The target is a GLPGLI family protein from Flavobacteriales: MKTLIKIALLLTILYGIKINAQIDTLQYLKTNFEIQKTEYIGKPFSYLLDKMTQIQPKTNWSSQGKDLGKTYSTNFIFCDKEYSFYNAVTLYIVWQEIIPTPQIRYYEKKNGFYFTNEEKNFYGNKIIKDIAVFR

The starting design is an 86-residue minibinder: DEKKEKKIQKLKKKVAKILKGDPPDYDKAVELALKVVEIDDDQRLYTAFFLLQRADILEDEGDPDNKPIIKKMKKKADELLDEEDQ

Computed backbone of the complex, before any changes:
């Protein structure tokens, strides 16, 4: 009984530490996903998100390149839109298959660039070609 | 090095505060973002992507009064991405 209470209290403290942003998000993402990218290349994005237990993206944005209408990559960002220039740890995913840009723009406009369950479901079945993590 | 990084972080923090303003001073935000590149040229790609992201957000909001600043953001981002001229 007392041992289980101590274990539960320790887990609560560790969980609280994560929530209080003692997590080095850049190092966490680099160590577990960028350095380990061979585990994730060829897998659905949902497989990666399911392994990302300590934090999830907050916003997302896909840059338009010169090839309008075709999206090759998406930025998954771990802060609010207003902070994207200040402390924006970014998970950069290159997709194995091009995503038609109007499909992405639909969700970006609808949800104001926030990463909601809709974006999670939409990107979840897209196959990862490459991973970069940067600030 | 440490001085440069502190200056850059102060500028980036100020940009975030400006963007939370009501109304946000987008011209000032662009000005300060470009100053970051003046301090550290390695910030080019990051700053260009920020400007493009912000332009997309503003375009999505649909306020026609923002058309000139949206155009400016896209133009400045394109200039920053042209690494072959640097």
């Amino acid at each position: 009984m007392k041992t289980l209470i101590k274990i539960a209290l320790l887990l609560t403290i560790l969980y609280g530490i994560k929530i209080n942003a003692q997590i080095d998000t850049l190092q966490y993402l680099k160590t577990n996903f960028e350095i380990q990218k061979t585990e994730y290349i060829g897998k659905p994005f949902s497989y990666l998100l399911d392994k990302m237990t300590q934090i999830q993206p907050k916003t997302n944005w896909s840059s338009q390149g010169k090839d309008l209408g075709k999206t090759y990559s998406t930025n998954f960002i771990f802060c609010d839109k207003e902070y994207s220039f200040y402390n924006a740890v970014t998970l950069y995913i290159v997709w194995q298959e091009i995503i038609p840009t109007p499909q992405i723009r639909y969700y970006e406009k609808k949800n104001g660039f926030y990463f909601t369950n809709e974006e999670k479901n939409f990107y979840g079945n897209k196959i990862i070609k490459d991973i970069a993590v940067f600030r | 090095d440490e001085k440069k990084e502190k200056k850059i972080q102060k500028l980036k923090k100020k940009v975030a505060k400006i963007l939370k303003g009501d109304p946000p001073d987008y011209d000032k935000a662009v000005e300060l973002a470009l100053k970051v590149v003046e301090i550290d040229d390695d910030q080019r790609l990051y700053t260009a992507f920020f400007l493009l992201q912000r332009a997309d957000i503003l375009e999505d909001e649909g306020d026609p009064d923002n058309k000139p600043i949206i155009k400016k953001m896209k133009k400045k981002a394109d200039e920053l991405l042209d690494e072959e001229d640097q």

The site centres on a target loop running from Lys81 to Ala88, which displays the aromatic residues Tyr83, Phe85 and Tyr86. Beside it lie the target's Trp61 and Ile77 on strands, Phe113 in another loop and Lys109 on a helix. The binder meets this surface mainly with helices 1 and 3. All structures and binding effects described here come from computation rather than measurement. Each design is made from, and compared with, the best one so far, called the parent sequence.

Q: What does T47V, in helix 3, do?

A: It brings a large predicted loss. The binder's Thr47 rests against target Phe85, and with valine no reliable binding pose emerges. The two side chains are similar in size, so the hydroxyl may matter, though the contacts do not show how.

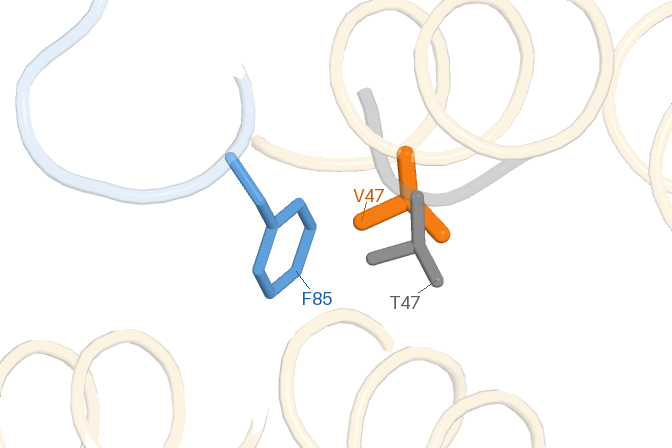
T47V is shown beside target Phe85, with the old side chain gray, the new one orange and the target blue. Dashes in these pictures mark polar contacts in a single prediction; the description keeps to bonds found in a majority of the models.

Q: How does F49Y/F50L, further along that helix, fare?

A: It is predicted to be strongly deleterious. In the parent sequence, Phe49 touches target Trp61 and Phe50 touches target Phe85. Adding a hydroxyl to one ring and removing the other ring leaves the pose uncertain, and either replacement could be responsible.

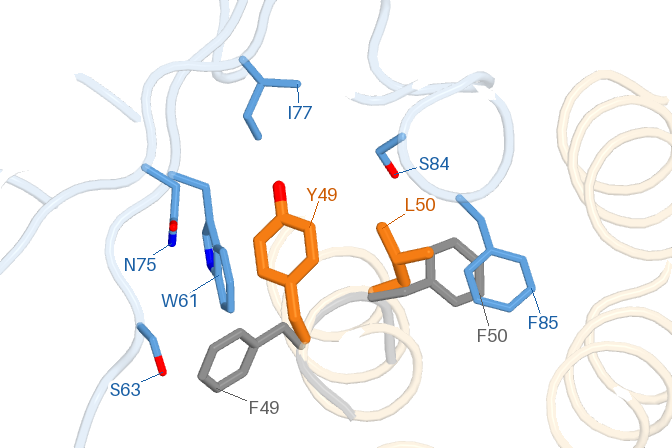
F49Y/F50L is laid onto the parent's pose near target Trp61, Asn75 and Phe85.

Q: What about F50H alone?

A: A large loss is predicted, and the binder has no convincing placement. Histidine keeps a ring but is smaller and more polar than phenylalanine, which probably makes it a poorer partner for target Phe85.

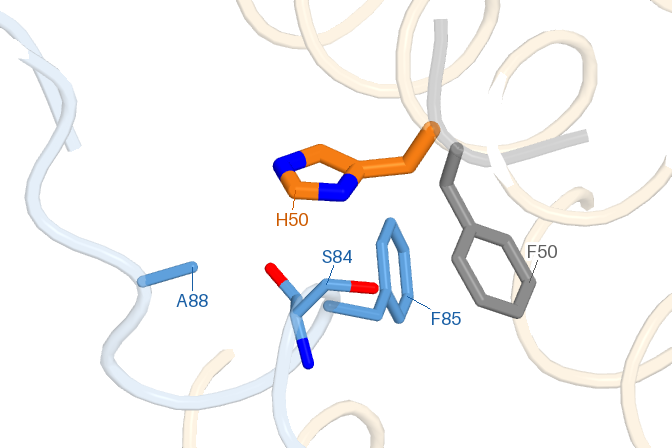
F50H appears with target Ser84, Phe85 and Ala88.

Q: What follows from D60A, toward the end of helix 3?

A: The result is a large predicted gain. The binder's Asp60 forms a salt bridge with target Arg105 and lies against target Lys109 and Phe113. Alanine gives up the bridge but keeps the other two contacts. Perhaps shielding a carboxylate from water beside an aromatic ring costs more than the bridge repays. D60A joins the parent sequence.

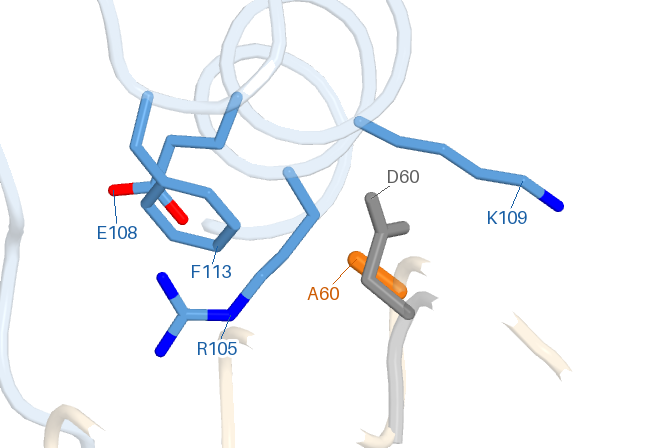
D60A is shown among target Arg105, Lys109 and Phe113.

Q: In helix 1, what is the effect of K12H?

A: It is predicted to be strongly deleterious. Like lysine, histidine lies against target Phe85 and Tyr86, and it adds a hydrogen bond to the Phe85 backbone. However, binder Gln9 loses its hydrogen bond to target Asn87. The flexible lysine may fit this loop better than a rigid ring.

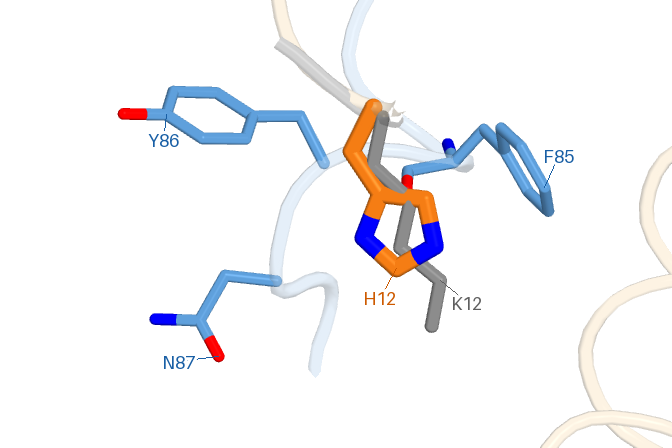
K12H appears beside target Phe85, Tyr86 and Asn87.

Q: How does K20H/V36M, spanning helices 1 and 2, compare?

A: It gives a large predicted loss, with no dependable pose. The binder's Lys20 normally lies along target Glu82 and Tyr83, while its Val36 meets target Phe85. Histidine may lack the reach, or methionine may crowd Phe85, but the pair cannot distinguish these ideas.

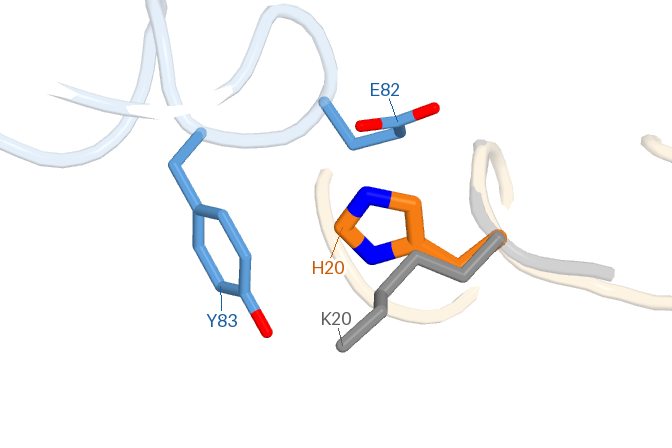
K20H is laid onto the parent's pose beside target Glu82 and Tyr83.

Q: What happens with K13Y, in helix 1?

A: It is predicted to be neutral. Both side chains touch target Tyr86, and binder Lys12 picks up a hydrogen bond to target Asn87. The added ring offers no evident advantage, so the parent sequence keeps lysine.

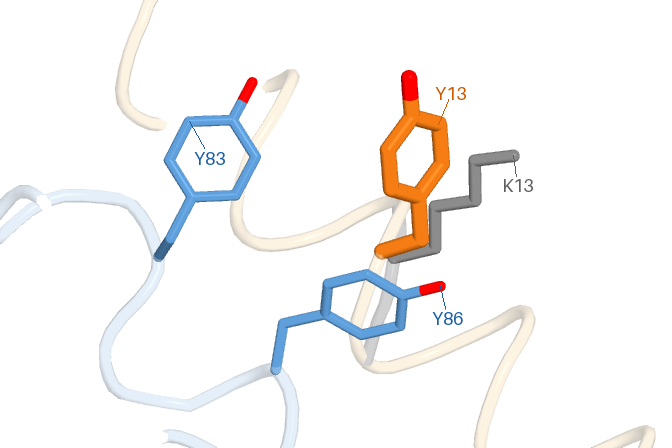
K13Y is shown with target Tyr83 and Tyr86.

Q: What does the charge reversal R54E do in helix 3?

A: It produces a predicted loss. The binder's Arg54 donates a hydrogen bond to the backbone of target Lys81, which glutamate cannot do, and the new residue finds no lasting contact. Binder Gln53 also loses its bond to target Ser84. New hydrogen bonds from binder Lys12 to target Asn87 and from binder Tyr46 to the target's Ala88 backbone apparently do not compensate.

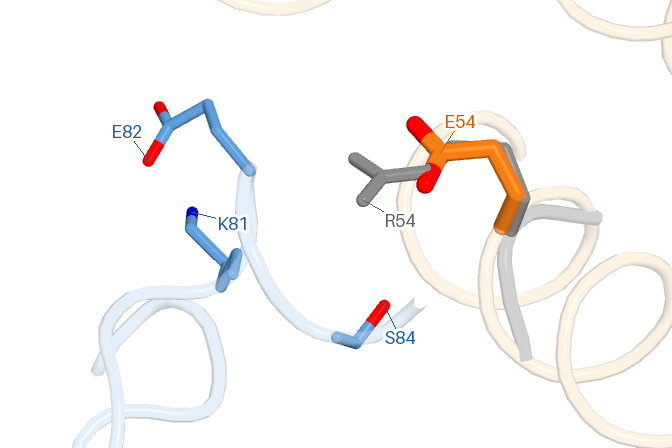
R54E appears near target Lys81, Glu82 and Ser84.

Q: Back at binder position 60, how does A60Y fare?

A: The predicted loss is large. Tyrosine keeps alanine's contacts with target Lys109 and Phe113 and also reaches target Arg105. More contact need not mean a better fit, and this position seems to prefer a small side chain.

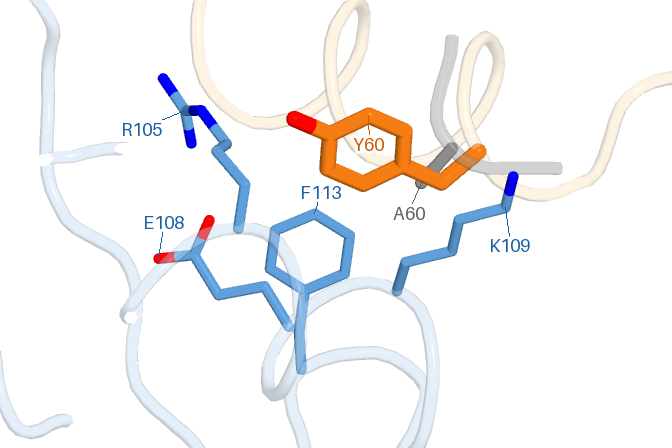
A60Y is shown among target Arg105, Lys109 and Phe113.

Q: And I57L/A60E, a helical turn apart?

A: This design is predicted to be strongly deleterious, and its pose is unresolved. In the parent sequence, Ile57 touches target Lys81 and shares target Phe113 with Ala60. Glutamate restores a negative charge where removing one is favored, but leucine's different branching could also contribute.

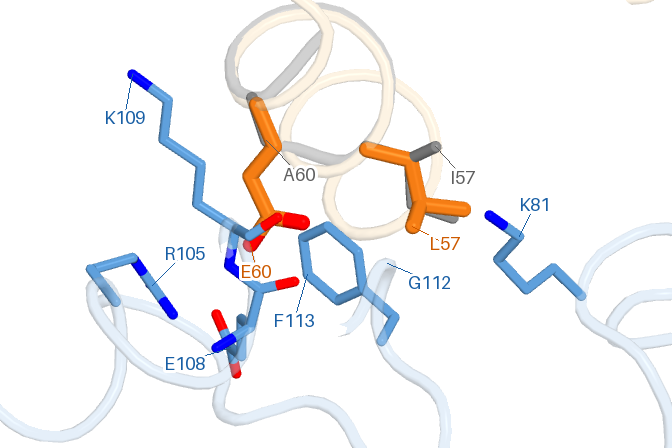
I57L/A60E is laid onto the parent's pose near target Lys81, Lys109 and Phe113.

Q: What comes of K20L/R54A, which removes positive charges from helices 1 and 3?

A: A large predicted loss follows. Leucine still touches target Glu82 and Tyr83, but alanine lacks arginine's bond to the target's Lys81 backbone. The binder shifts, separating its Ala16 from target Tyr83, its Leu19 from target Glu82 and its Gln9 from target Asn87. Neither replacement can be singled out.

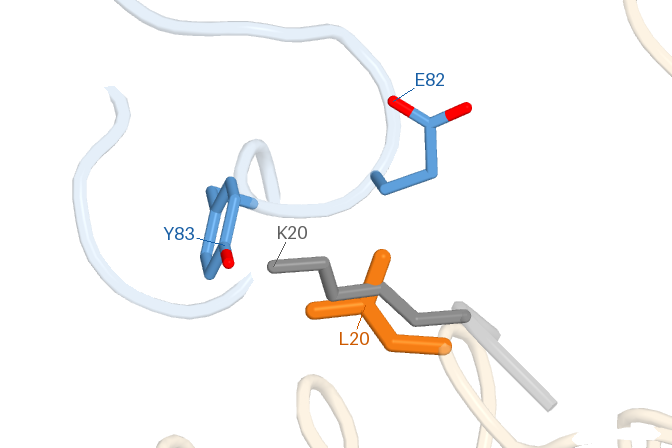
K20L appears beside target Glu82 and Tyr83.

Q: How does L19N, in helix 1, compare?

A: It is predicted to be strongly deleterious. Leucine and asparagine both touch target Glu82, so the contacts do not explain the result. Asparagine is less hydrophobic and a poorer helix former, either of which might matter.

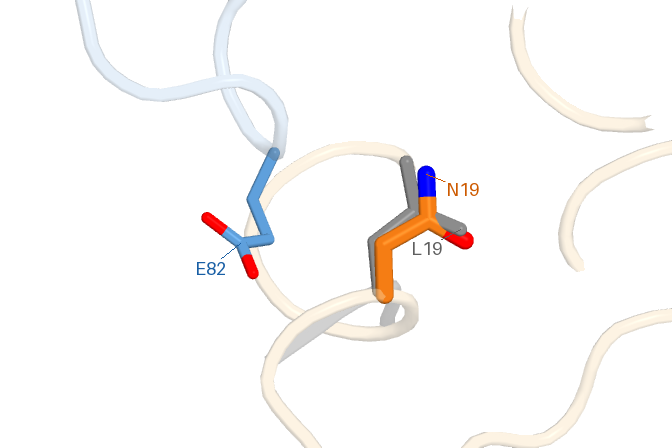
L19N is shown next to target Glu82.

Q: What is the effect of V36D/L52Y, in helices 2 and 3?

A: The prediction is a large loss, without a trustworthy pose. The binder's Val36 and Leu52 offer nonpolar surfaces to target Phe85 and Trp61, respectively. A charge beside the first ring, extra bulk beside the second, or both could spoil the fit.

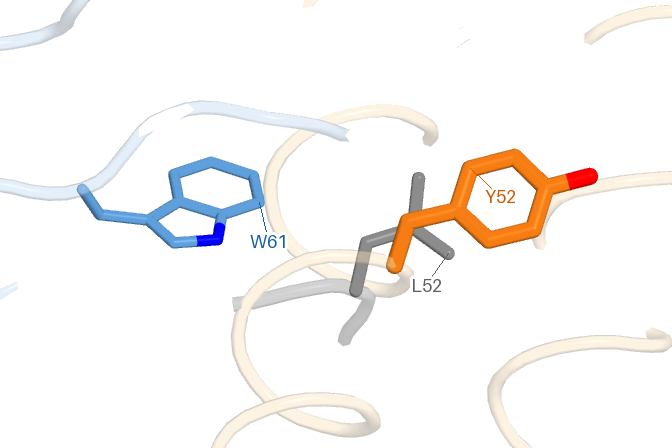
L52Y is laid onto the parent's pose beside target Trp61.

Q: What about D42S/K67A, in helices 3 and 4?

A: Predicted binding is essentially unchanged. Neither position makes sustained contact with the target before or after, which probably explains the tolerance. The parent sequence stays as it is.

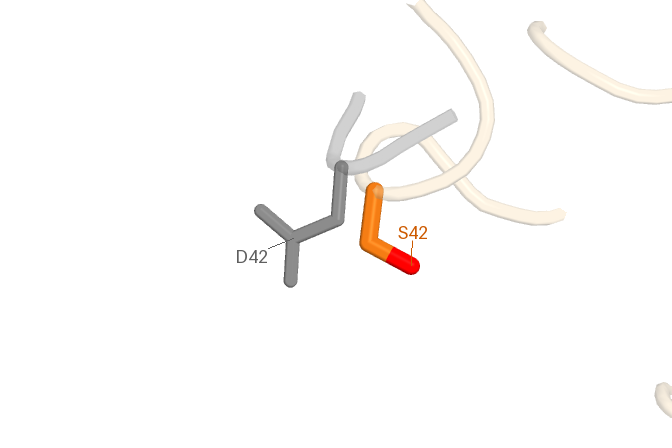
D42S is shown with no target residue close enough to draw.

Q: What does Q53F/R54W do in the middle of helix 3?

A: It is predicted to be beneficial. The binder's Gln53 touches target Trp61 and hydrogen-bonds to target Ser84, whereas phenylalanine nestles among the target's Trp61, Ile77, Lys81, Ser84 and Phe113. Tryptophan preserves arginine's bond to the target's Lys81 backbone, leans on Lys81 and Glu82, and supplies a hydrogen bond to Ser84.

Elsewhere, binder Lys12 gains a bond to target Asn87, and binder Tyr46 gains one to the target's Ala88 backbone, plus contact with Arg135. Binder Asp56 loses a salt bridge to target Arg105. Broader packing with the target's polar groups still satisfied plausibly explains the gain, though the credit belongs to the pair. Both replacements enter the parent sequence.

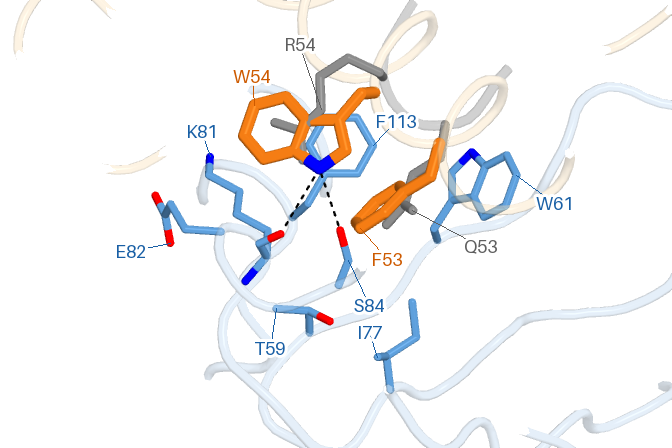
Q53F/R54W appears among target Trp61, Ile77, Lys81, Glu82, Ser84 and Phe113.

Q: How does K13R/D56N, in helices 1 and 3, fare?

A: It is predicted to be neutral and is not carried forward. Arginine touches target Tyr86 just as lysine does. Asparagine trades aspartate's hydrogen bond and packing with target Trp61 for contact with target Phe113, while binder Phe49 parts from target Trp61 and Asn75. The contacts leave unclear why this costs so little.

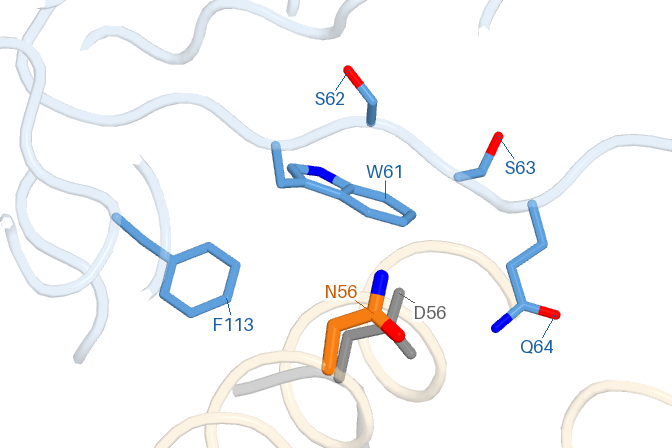
D56N is shown near target Trp61, Ser62 and Phe113.

The best design overall carries Q53F/R54W/D60A, a large predicted gain over the start: DEKKEKKIQKLKKKVAKILKGDPPDYDKAVELALKVVEIDDDQRLYTAFFLLFWADILEAEGDPDNKPIIKKMKKKADELLDEEDQ

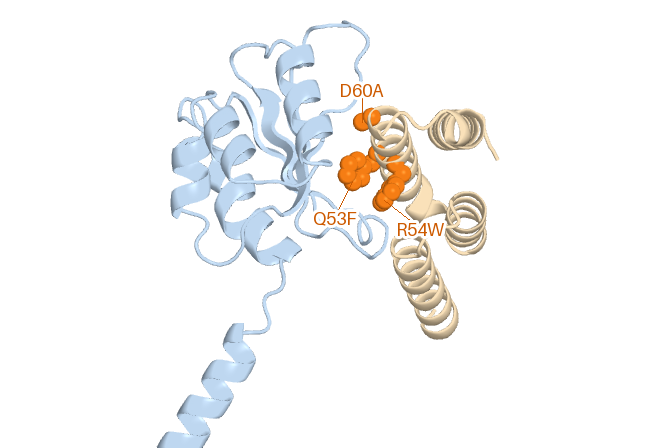
The final complex shows the target in pale blue and the binder in pale orange, with the Q53F/R54W/D60A side chains as orange spheres.

For this target, the predictions favor a largely nonpolar pocket around its Phe85, built from the binder's Val15, Ala33, Val36, Tyr46, Thr47 and Phe50, with Tyr46 also hydrogen-bonding to the loop's backbone. Along helix 1 they favor keeping Lys12 and Leu19, while position 13 appears tolerant. The binder's Phe49, Leu52, Asp56 and Ile57 cover the neighboring surface around target Trp61 and Phe113. Between these patches, the preferred pair is an aromatic ring at binder position 53 and an aromatic hydrogen-bond donor at 54, with a small, uncharged residue at 60.

The predictions argue against histidine at binder positions 12 and 50, asparagine at 19, valine at 47, glutamate at 54, and acidic or bulky residues at 60. Replacements at 20, 36, 49, 52 and 57 also call for caution, although their predicted losses come only from paired changes.